Interviewer: The target is a PTS EIIA type-4 domain-containing protein from Calditrichota.
Target sequence: MMRLGVVICHGKLAFELLHTVERLMGRFENLLAFSNDGVAPQTLFEQVVEAIRSRKATELLILVDLRGGNCWRIGKMLEREFEKAHVVSGVNVPMVISFITKQEHLAFEELSRTVEQDGHRGILLE
Starting nanobody sequence: DVQLQESGGGLVQAGGSLRLSCAASGSTASIYILGWWRQAPGKEREFVARIIGGKPTALADSVKGRFTISIDSAENTLALQMNRLKPEDTAVYYCFAYQDDLYWGQGTQVTVSS

Structure prediction before any mutation:
Amino acid sequence: MMRLGVVICHGKLAFELLHTVERLMGRFENLLAFSNDGVAPQTLFEQVVEAIRSRKATELLILVDLRGGNCWRIGKMLEREFEKAHVVSGVNVPMVISFITKQEHLAFEELSRTVEQDGHRGILLE
Amino acid sequence: DVQLQESGGGLVQAGGSLRLSCAASGSTASIYILGWWRQAPGKEREFVARIIGGKPTALADSVKGRFTISIDSAENTLALQMNRLKPEDTAVYYCFAYQDDLYWGQGTQVTVSS
């Protein structure tokens, strides 16, 4: 698969999101988690680029926490580095599951919009 | 809505095998994940196995090498083949489907005696 989901968050959030999905639905491929903790921004960017290129991925959905924050800024740098990349902020569990279940069936632009929509769909006042 | 019905549970001696089946009906056209969870007495439900749209399967570490999940094309059903069963596999096994929400079957009891 030439497509990759990249979750970049403050603290341990990205790792815990992937861990939660694995506990609920088993392990998945094509998902990476990164944190900005303890790493300079340029170093994190280079680590993410290397991970993406070592997997020969060409289409990237980048899921980050706070819009405008440091992880979001790394995401915007990745958008400039790769021809087909989109950043979606406010990552939640429904977004991660949406990527996993739909990434092989949708064109990249539609996948990106759908993951954002599913993030919203997963938030309901009960 | 998706309706799920499990079958194939029962009593078996340790080392034995069982095959569980799950039939899905209702609005099934967009089911993304089909799989199995189980709940042992006094414990929370735990993941066992799943398949995504006929693509790679995943199994919990505790059952790898012993259980196989598949789609039975002849029966058009989800199956869980359970081999080399252990007493710790004793649980109610639930079929689940993910189609934007999670749906569960009623469960089927598997009891493994020593």
């Amino acid at each position: 698969m030439m497509r990759l989901g990249v979750v970049i968050c403050h603290g341990k959030l990205a790792f815990e999101l992937l861990h939660t999905v694995e506990r609920l639905m088993g392990r998945f491929e094509n998902l990476l988690a990164f944190s900005n903790d303890g790493v300079a921004p340029q170093t994190l960017f280079e680590q993410v680029v290397e991970a993406i290129r070592s997997r020969k991925a060409t289409e990237l959905l980048i899921l980050v926490d706070l819009r405008g924050g440091n992880c979001w800024r790394i995401g915007k740098m990745l958008e400039r580095e790769f021809e087909k990349a989109h950043v979606v902020s406010g990552v939640n569990v429904p977004m991660v599951i949406s990527f996993i279940t739909k990434q092989e069936h949708l064109a990249f632009e539609e996948l990106s919009r759908t993951v954002e929509q599913d993030g919203h769909r997963g938030i309901l006042l009960e | 809505d998706v309706q799920l019905q499990e079958s194939g549970g029962g009593l078996v001696q340790a080392g034995g095998s069982l095959r569980l089946s799950c039939a899905a009906s209702g609005s099934t056209a967009s089911i993304y994940i089909l799989g199995w969870w189980r709940q042992a007495p006094g414990k929370e439900r735990e993941f066992v196995a799943r398949i995504i749209g006929g693509k790679p399967t995943a199994l919990a570490d505790s059952v790898k090498g012993r259980f196989t999940i598949s789609i039975d094309s002849a029966e058009n059903t989800l199956a869980l083949q359970m081999n080399r069963l252990k007493p710790e596999d004793t649980a109610v096994y639930y079929c689940f489907a993910y189609q934007d929400d999670l749906y569960w079957g009623q469960g089927t009891q598997v009891t493994v005696s020593s």
The structures and binding outcomes discussed here are all computed from predicted interfaces; none has been measured. Residues are numbered sequentially along each chain. Take tyrosine 98 to threonine first. In the binder's CDR3, Tyr98 packs on the target's Met25 and Ile97. If you can, please tell me: with this variant, does the binder become less sticky toward the target?

Designer: Yes, far less sticky, by prediction, so the starting design remains the incumbent. The model no longer settles on a reliable bound arrangement for Thr98. Threonine is smaller and has no aromatic ring, so it probably covers those two hydrophobic target residues poorly.

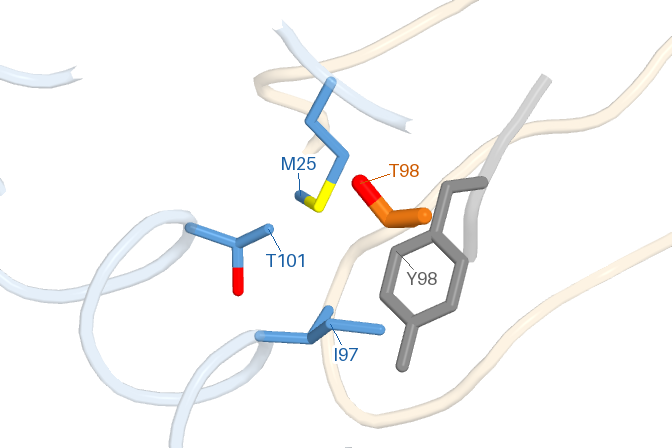
Tyrosine 98 to threonine, with the old side chain in gray, the new one in orange and the target's Met25, Ile97 and Thr101 in blue. The close-ups each come from a single predicted structure, whose polar contacts are dashed; the text goes by what most predictions agree on, which may be fewer bonds.

Interviewer: Does combining tyrosine 32 to tryptophan, arginine 50 to lysine and tyrosine 98 to asparagine impair binding? In CDR1, Tyr32 packs on the target's Thr101 and Lys102. In CDR2, Arg50 hydrogen-bonds to the backbone of Met25 and Arg27 and packs on Met25 and Phe28. Tyr98 is as before.

Designer: Yes, predicted binding is severely impaired, and the incumbent stays. None of the three new residues has a dependable modelled contact. Asparagine is polar, a likely mismatch for Met25 and Ile97, but the variant can't divide the blame among its replacements.

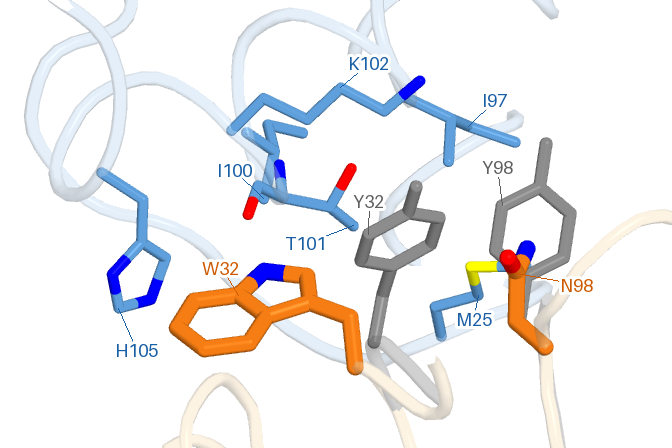
Tyrosine 32 to tryptophan and tyrosine 98 to asparagine, laid onto the earlier design's pose near the target's Met25, Ile97, Ile100, Thr101, Lys102 and His105.

Interviewer: Consider tyrosine 32 to aspartate, arginine 50 to tyrosine and tyrosine 98 to glutamine, replacing the same three contact residues. Does this raise, lower or preserve binding to the target?

Designer: It lowers predicted binding by a wide margin, and the incumbent holds. Again the model offers no trustworthy placement. Glutamine is another polar side chain facing hydrophobic Met25 and Ile97, which may contribute, though the three effects are inseparable here.

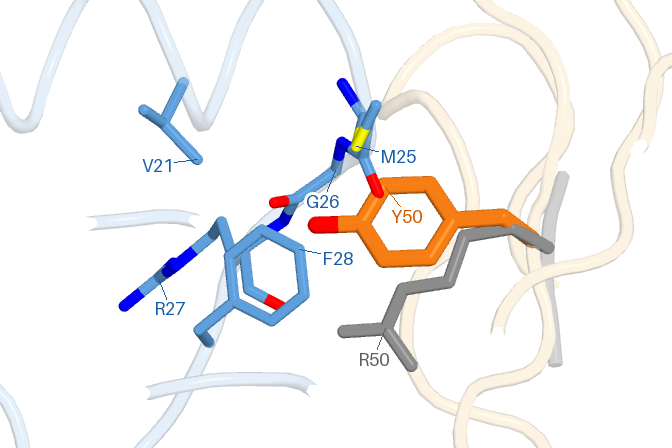
Arginine 50 to tyrosine, laid onto the earlier design's pose near the target's Val21, Met25, Gly26, Arg27 and Phe28.

Interviewer: Now tyrosine 32 to alanine alone, which cuts back the side chain resting on the target's Thr101 and Lys102. With this variant, does the binder become less sticky toward the target?

Designer: No, it is about equally sticky in the prediction, and the incumbent is kept. Ala32 still touches Thr101, the Lys102 contact goes, and the binder's Ile52 now reaches Thr101 too. The tyrosine's bulk and ring therefore seem to add little at this spot.

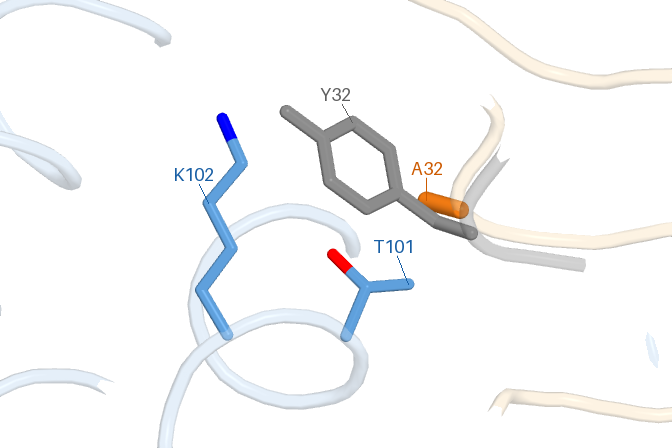
Tyrosine 32 to alanine, beside the target's Thr101 and Lys102.

Interviewer: Does putting aromatics at all three contact positions impair binding: tyrosine 32 to tryptophan, arginine 50 to phenylalanine and tyrosine 98 to tryptophan? The old residues touch Thr101 and Lys102, Met25 through Phe28, and Met25 with Ile97, respectively.

Designer: Yes, computed binding is badly impaired, so the incumbent remains. The bound arrangement can't be relied on for any of the three. Phenylalanine has neither arginine's charge nor its hydrogen-bonding groups, a plausible part of the loss, but not one this combination isolates.

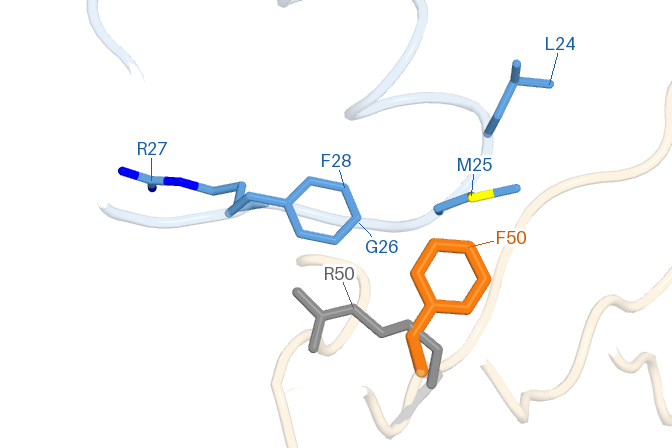
Arginine 50 to phenylalanine, laid onto the earlier design's pose near the target's Leu24, Met25, Gly26, Arg27 and Phe28.

Interviewer: Consider tyrosine 32 to aspartate with isoleucine 33 to alanine, both in CDR1. Tyr32 packs on the target's Thr101 and Lys102, and Ile33 on Met25 and Thr101. Does the pair raise, lower or preserve binding?

Designer: It raises predicted binding by a large margin and becomes the new incumbent. Asp32 forms a salt bridge with Lys102 and still touches Thr101, while Ala33 has only marginal contact. Elsewhere, Arg50 gains a hydrogen bond to the backbone of Gly26, Ile52 packs on Thr101, and Lys55 pairs with Glu104; Tyr98 loses Met25 but keeps Ile97. An acid facing a lysine is a likely benefit, though alanine 33's share is unknown.

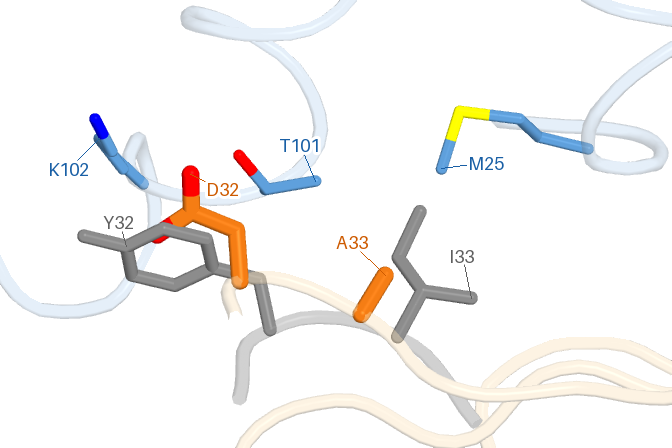
Tyrosine 32 to aspartate and isoleucine 33 to alanine, beside the target's Met25, Thr101 and Lys102.

Interviewer: Next, phenylalanine 96 to glutamate with tyrosine 98 to arginine, both in CDR3. Phe96 lies at the edge of the target's Leu24 and Met25, and Tyr98 packs on Ile97. With this variant, does the binder become less sticky toward the target?

Designer: Yes, it is predicted to be far less sticky, and the incumbent is unchanged. The modelled interface is no longer dependable. Two charged side chains probably sit badly beside Leu24, Met25 and Ile97, but which one does more harm is unresolved.

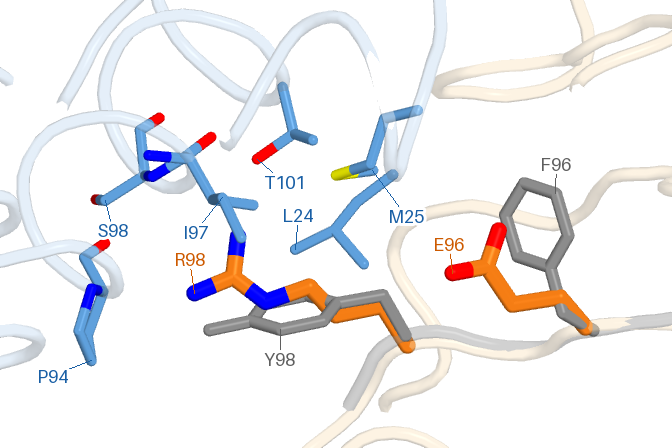
Tyrosine 98 to arginine and phenylalanine 96 to glutamate, laid onto the earlier design's pose near the target's Leu24, Met25, Pro94, Ile97, Ser98 and Thr101.

Interviewer: Does proline 56 to threonine, in CDR2, impair binding? The proline has no steady contact with the target.

Designer: No, it improves predicted binding plainly, and this variant is the new incumbent. Thr56 hydrogen-bonds to the target's Glu104, a polar partner proline's side chain can't engage that way. Asp100 also packs on Arg121. The gain comes despite lost contacts: Arg50 with the Gly26 backbone, Lys55 with Glu104, and Leu102 of the binder with Leu24.

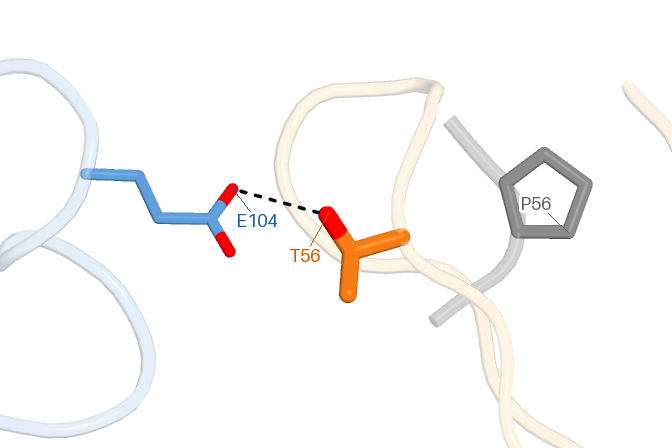
Proline 56 to threonine, beside the target's Glu104.

Interviewer: Consider glycine 54 to serine, also in CDR2, where the glycine makes no steady target contact. Does it raise, lower or preserve binding?

Designer: It lowers predicted binding, plainly but not drastically, so the incumbent stands. Ser54 makes no steady contact either, and the contacts don't explain the drop.

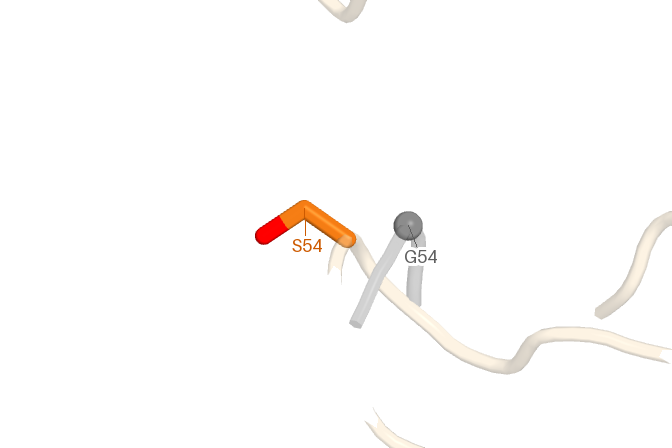
Glycine 54 to serine, with no target residue close enough to be drawn.

Interviewer: Arginine 50 to tyrosine now comes by itself. Arg50 hydrogen-bonds to the backbone of the target's Met25 and Arg27 and packs on Met25. With this variant, does the binder become less sticky toward the target?

Designer: Yes, very much less sticky, according to the prediction; the incumbent stays. The model loses its grip on the pose. With only one residue changed, the loss belongs to this replacement: tyrosine lacks arginine's charge and has fewer groups for hydrogen bonding, which probably matters here.

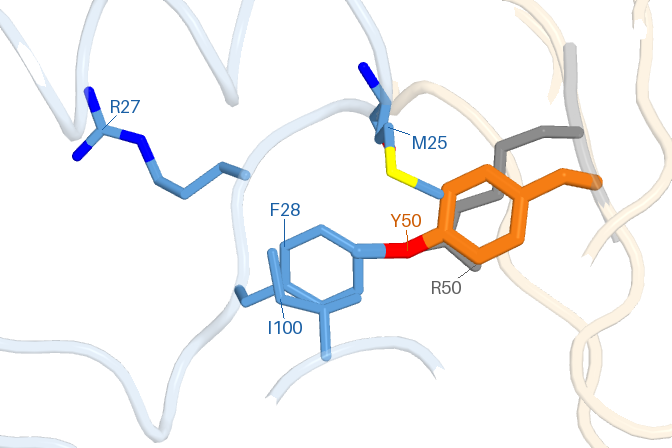
Arginine 50 to tyrosine, beside the target's Met25, Arg27, Phe28 and Ile100.

Interviewer: Does a trio of glycine 53 to serine, glycine 54 to serine and aspartate 100 to glycine impair binding? Neither glycine has a steady target contact. In CDR3, Asp100 forms a salt bridge with the target's Arg121 and packs on it, but also lies near the like-charged Asp118.

Designer: No, predicted binding improves plainly, and the trio becomes the incumbent. Ser53 hydrogen-bonds to the backbone of Thr101, Ser54 still touches nothing steadily, and Gly100 gives up the contacts with Arg121. Removing a negative charge near Asp118 may help offset that loss, but the gain belongs to the group.

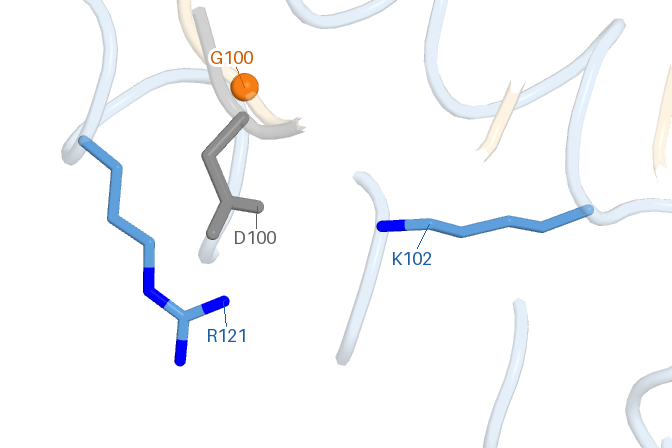
Aspartate 100 to glycine, beside the target's Lys102 and Arg121.

Interviewer: Consider alanine 58 to tryptophan with tyrosine 98 to methionine. Ala58, in CDR2, only grazes the target's Met25 and Arg27; Tyr98 packs on Met25 and Ile97. Is binding raised, lowered or preserved?

Designer: It is lowered greatly in the prediction, and the incumbent remains. Yet Trp58 packs on Gly26 and Arg27, Met98 keeps both of tyrosine's contacts, and the binder's Lys64 no longer crowds the like-charged Arg27. Tryptophan's bulk may be unwelcome at 58, but the contacts alone don't show why the pair fares so badly.

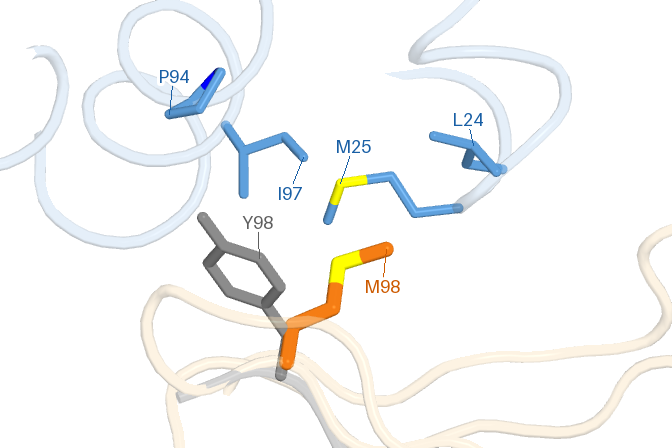
Tyrosine 98 to methionine, beside the target's Leu24, Met25, Pro94 and Ile97.

Interviewer: Next, lysine 55 to aspartate with tyrosine 98 to tryptophan. Lys55 now has no steady target contact, while Tyr98 rests on Met25 and Ile97. With this variant, does the binder become less sticky toward the target?

Designer: No, about equally sticky, as modelled, so the incumbent is retained. Asp55 remains without a steady contact, and Trp98 packs on Pro94 and Ile97 instead. Another large aromatic can apparently cover this hydrophobic patch.

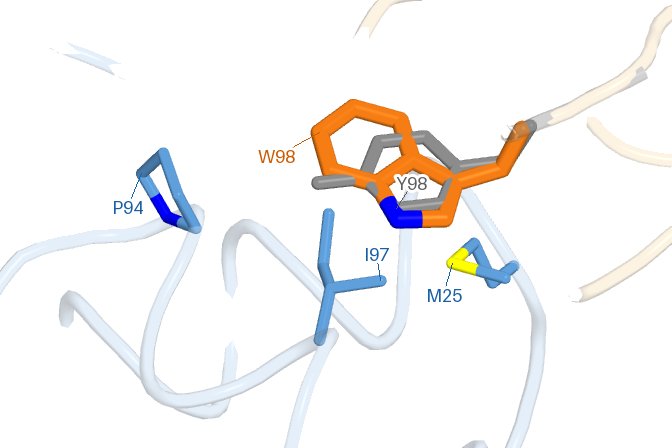
Tyrosine 98 to tryptophan, beside the target's Met25, Pro94 and Ile97.

Interviewer: Does isoleucine 52 to leucine with serine 53 to glycine impair binding? In CDR2, Ile52 packs on the target's Thr101, and Ser53 hydrogen-bonds to that residue's backbone.

Designer: No; predicted binding is left essentially intact, and the incumbent stays. Leu52 keeps the Thr101 contact, as its similar size and hydrophobicity would suggest. Gly53 loses the hydrogen bond without a clear penalty for the pair.

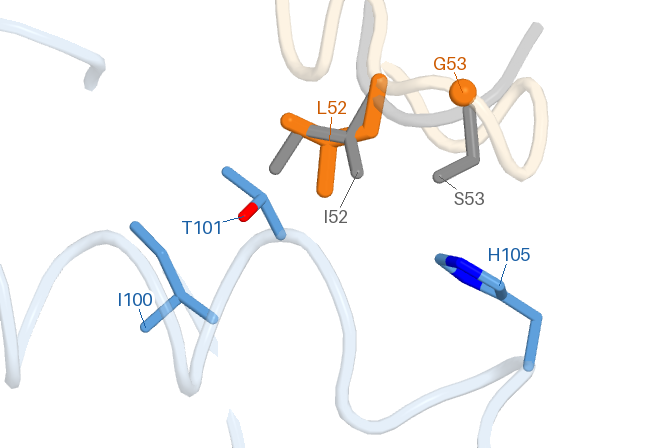
Isoleucine 52 to leucine and serine 53 to glycine, beside the target's Ile100, Thr101 and His105.

Interviewer: Consider leucine 34 to serine, isoleucine 52 to leucine and lysine 55 to glycine together. Leu34, in CDR1, and Lys55 have no steady target contact; Ile52 packs on Thr101. Does the set raise, lower or preserve binding?

Designer: It roughly preserves predicted binding, and the incumbent holds. Leu52 still packs on Thr101, Ser34 and Gly55 make no steady contact, and Ala33 now touches Met25. The like-for-like hydrophobic swap at 52 again looks tolerable within a group.

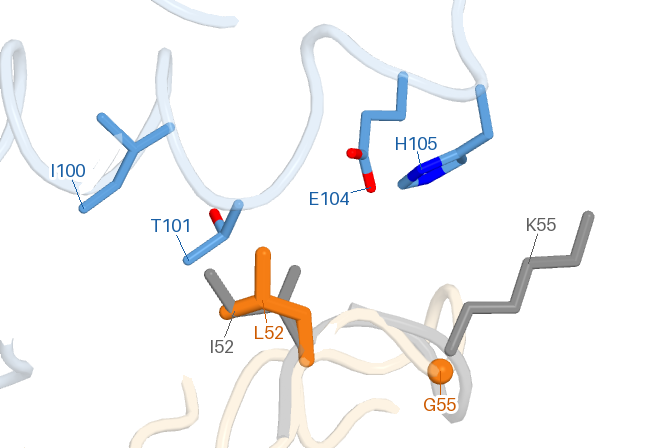
Isoleucine 52 to leucine and lysine 55 to glycine, beside the target's Ile100, Thr101, Glu104 and His105.

Interviewer: Now aspartate 32 to threonine, alanine 58 to lysine and phenylalanine 96 to isoleucine. Asp32 packs on Thr101 and pairs with Lys102, Ala58 grazes Met25 and Arg27, and Phe96 grazes Leu24. With this variant, does the binder become less sticky toward the target?

Designer: Yes, far less sticky, the prediction says, and the incumbent stands. Thr32 hydrogen-bonds to the Thr101 backbone but loses the Lys102 salt bridge. Lys58 packs on Arg27, while Asp61 of the binder loses its salt bridge there; Ile96 has no steady contact. New contacts from Ala33, Trp37 and Tyr98 don't rescue it. Less favorable charge pairing is a likely factor, shared among three replacements.

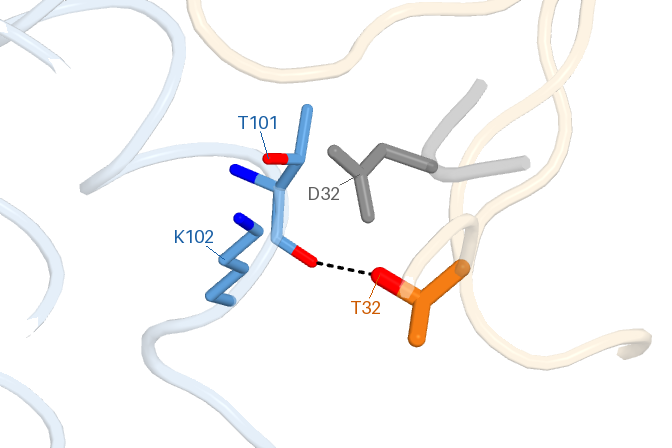
Aspartate 32 to threonine, beside the target's Thr101 and Lys102.

Interviewer: Does leucine 34 to serine, on its own, impair binding? The leucine has no steady contact with the target.

Designer: Yes, predicted binding is plainly impaired, and the incumbent stays. Ser34 has no steady contact either, so the interface doesn't explain the loss, nor why the same replacement is tolerated alongside leucine 52 and glycine 55.

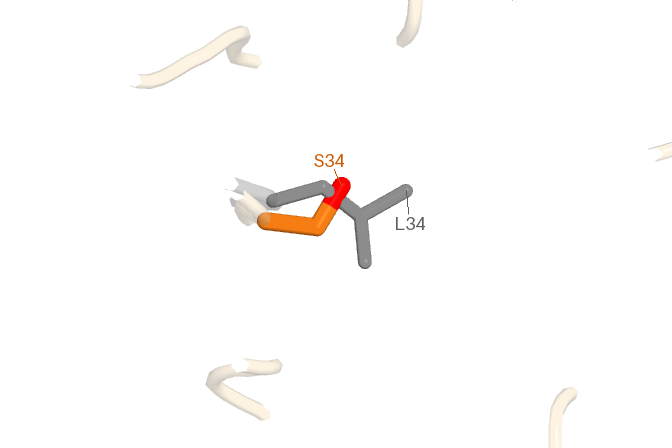
Leucine 34 to serine, with no target residue close enough to be drawn.

Interviewer: Consider isoleucine 52 to leucine with serine 53 to asparagine. Ile52 packs on Thr101, and Ser53 hydrogen-bonds to its backbone. Does this raise, lower or preserve binding?

Designer: It preserves predicted binding, near enough, so the incumbent is kept. Leu52 holds on to Thr101, while Asn53 only skims Thr101 and His105. The serine's hydrogen bond again appears dispensable in this setting.

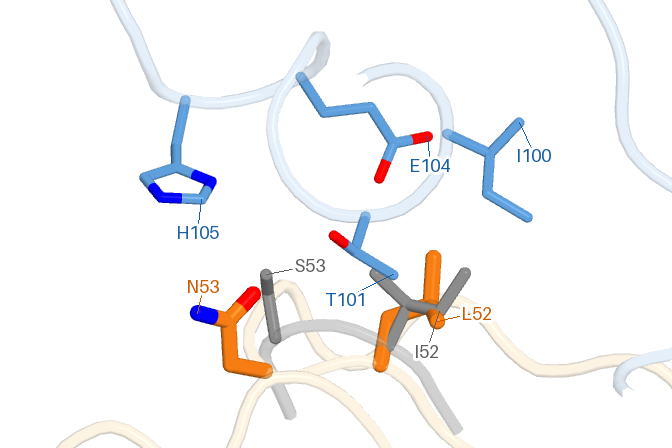
Isoleucine 52 to leucine and serine 53 to asparagine, beside the target's Ile100, Thr101, Glu104 and His105.

Interviewer: Which design is the overall best, then?

Designer: The one carrying aspartate 32, alanine 33, serine 53, serine 54, threonine 56 and glycine 100. It is predicted to bind far better than the start, through a confidently modelled interface.
Final sequence: DVQLQESGGGLVQAGGSLRLSCAASGSTASIDALGWWRQAPGKEREFVARIISSKTTALADSVKGRFTISIDSAENTLALQMNRLKPEDTAVYYCFAYQGDLYWGQGTQVTVSS

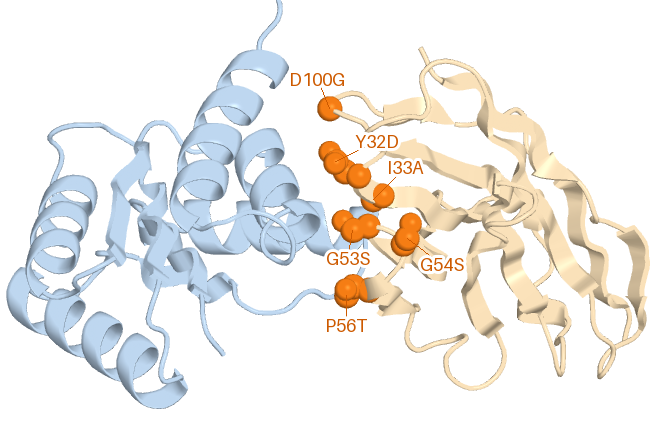
The whole final complex, with the target in pale blue, the binder in pale orange and the side chains that differ from the start as orange spheres.

Interviewer: What does this target want from a binder?

Designer: The predictions favor arginine at 50, reaching the backbone of Met25 and Arg27. Every variant that replaces it fares far worse, and tyrosine does so alone. At 98 they favor a large aromatic over Met25 and Ile97: threonine alone is very costly, polar or charged residues appear only in losing groups, and tryptophan is tolerated in one pairing. Methionine's part remains unclear.

At 32, aspartate suits Lys102, although its gain arrives together with alanine 33. At 56, threonine earns its place alone, by reaching Glu104. Position 52 accepts isoleucine or leucine against Thr101, and 53 looks permissive, at least beside leucine 52.

The framework contributes too: Trp37 hydrogen-bonds to the Leu24 backbone, Phe47 covers Leu24, Met25 and Gly26, Glu44 pairs with Arg23, and Asp61 with Arg27. None of these is varied here, so keeping them is the cautious choice.

As for what to avoid, the predictions disfavor polar or charged side chains over the Met25 and Ile97 patch. They also advise caution with tryptophan or lysine at 58, since both occur only in heavily losing groups. Finally, a residue without target contacts isn't automatically free to change: serine at 34 or 54 lowers predicted binding alone, yet each is tolerated in some combination.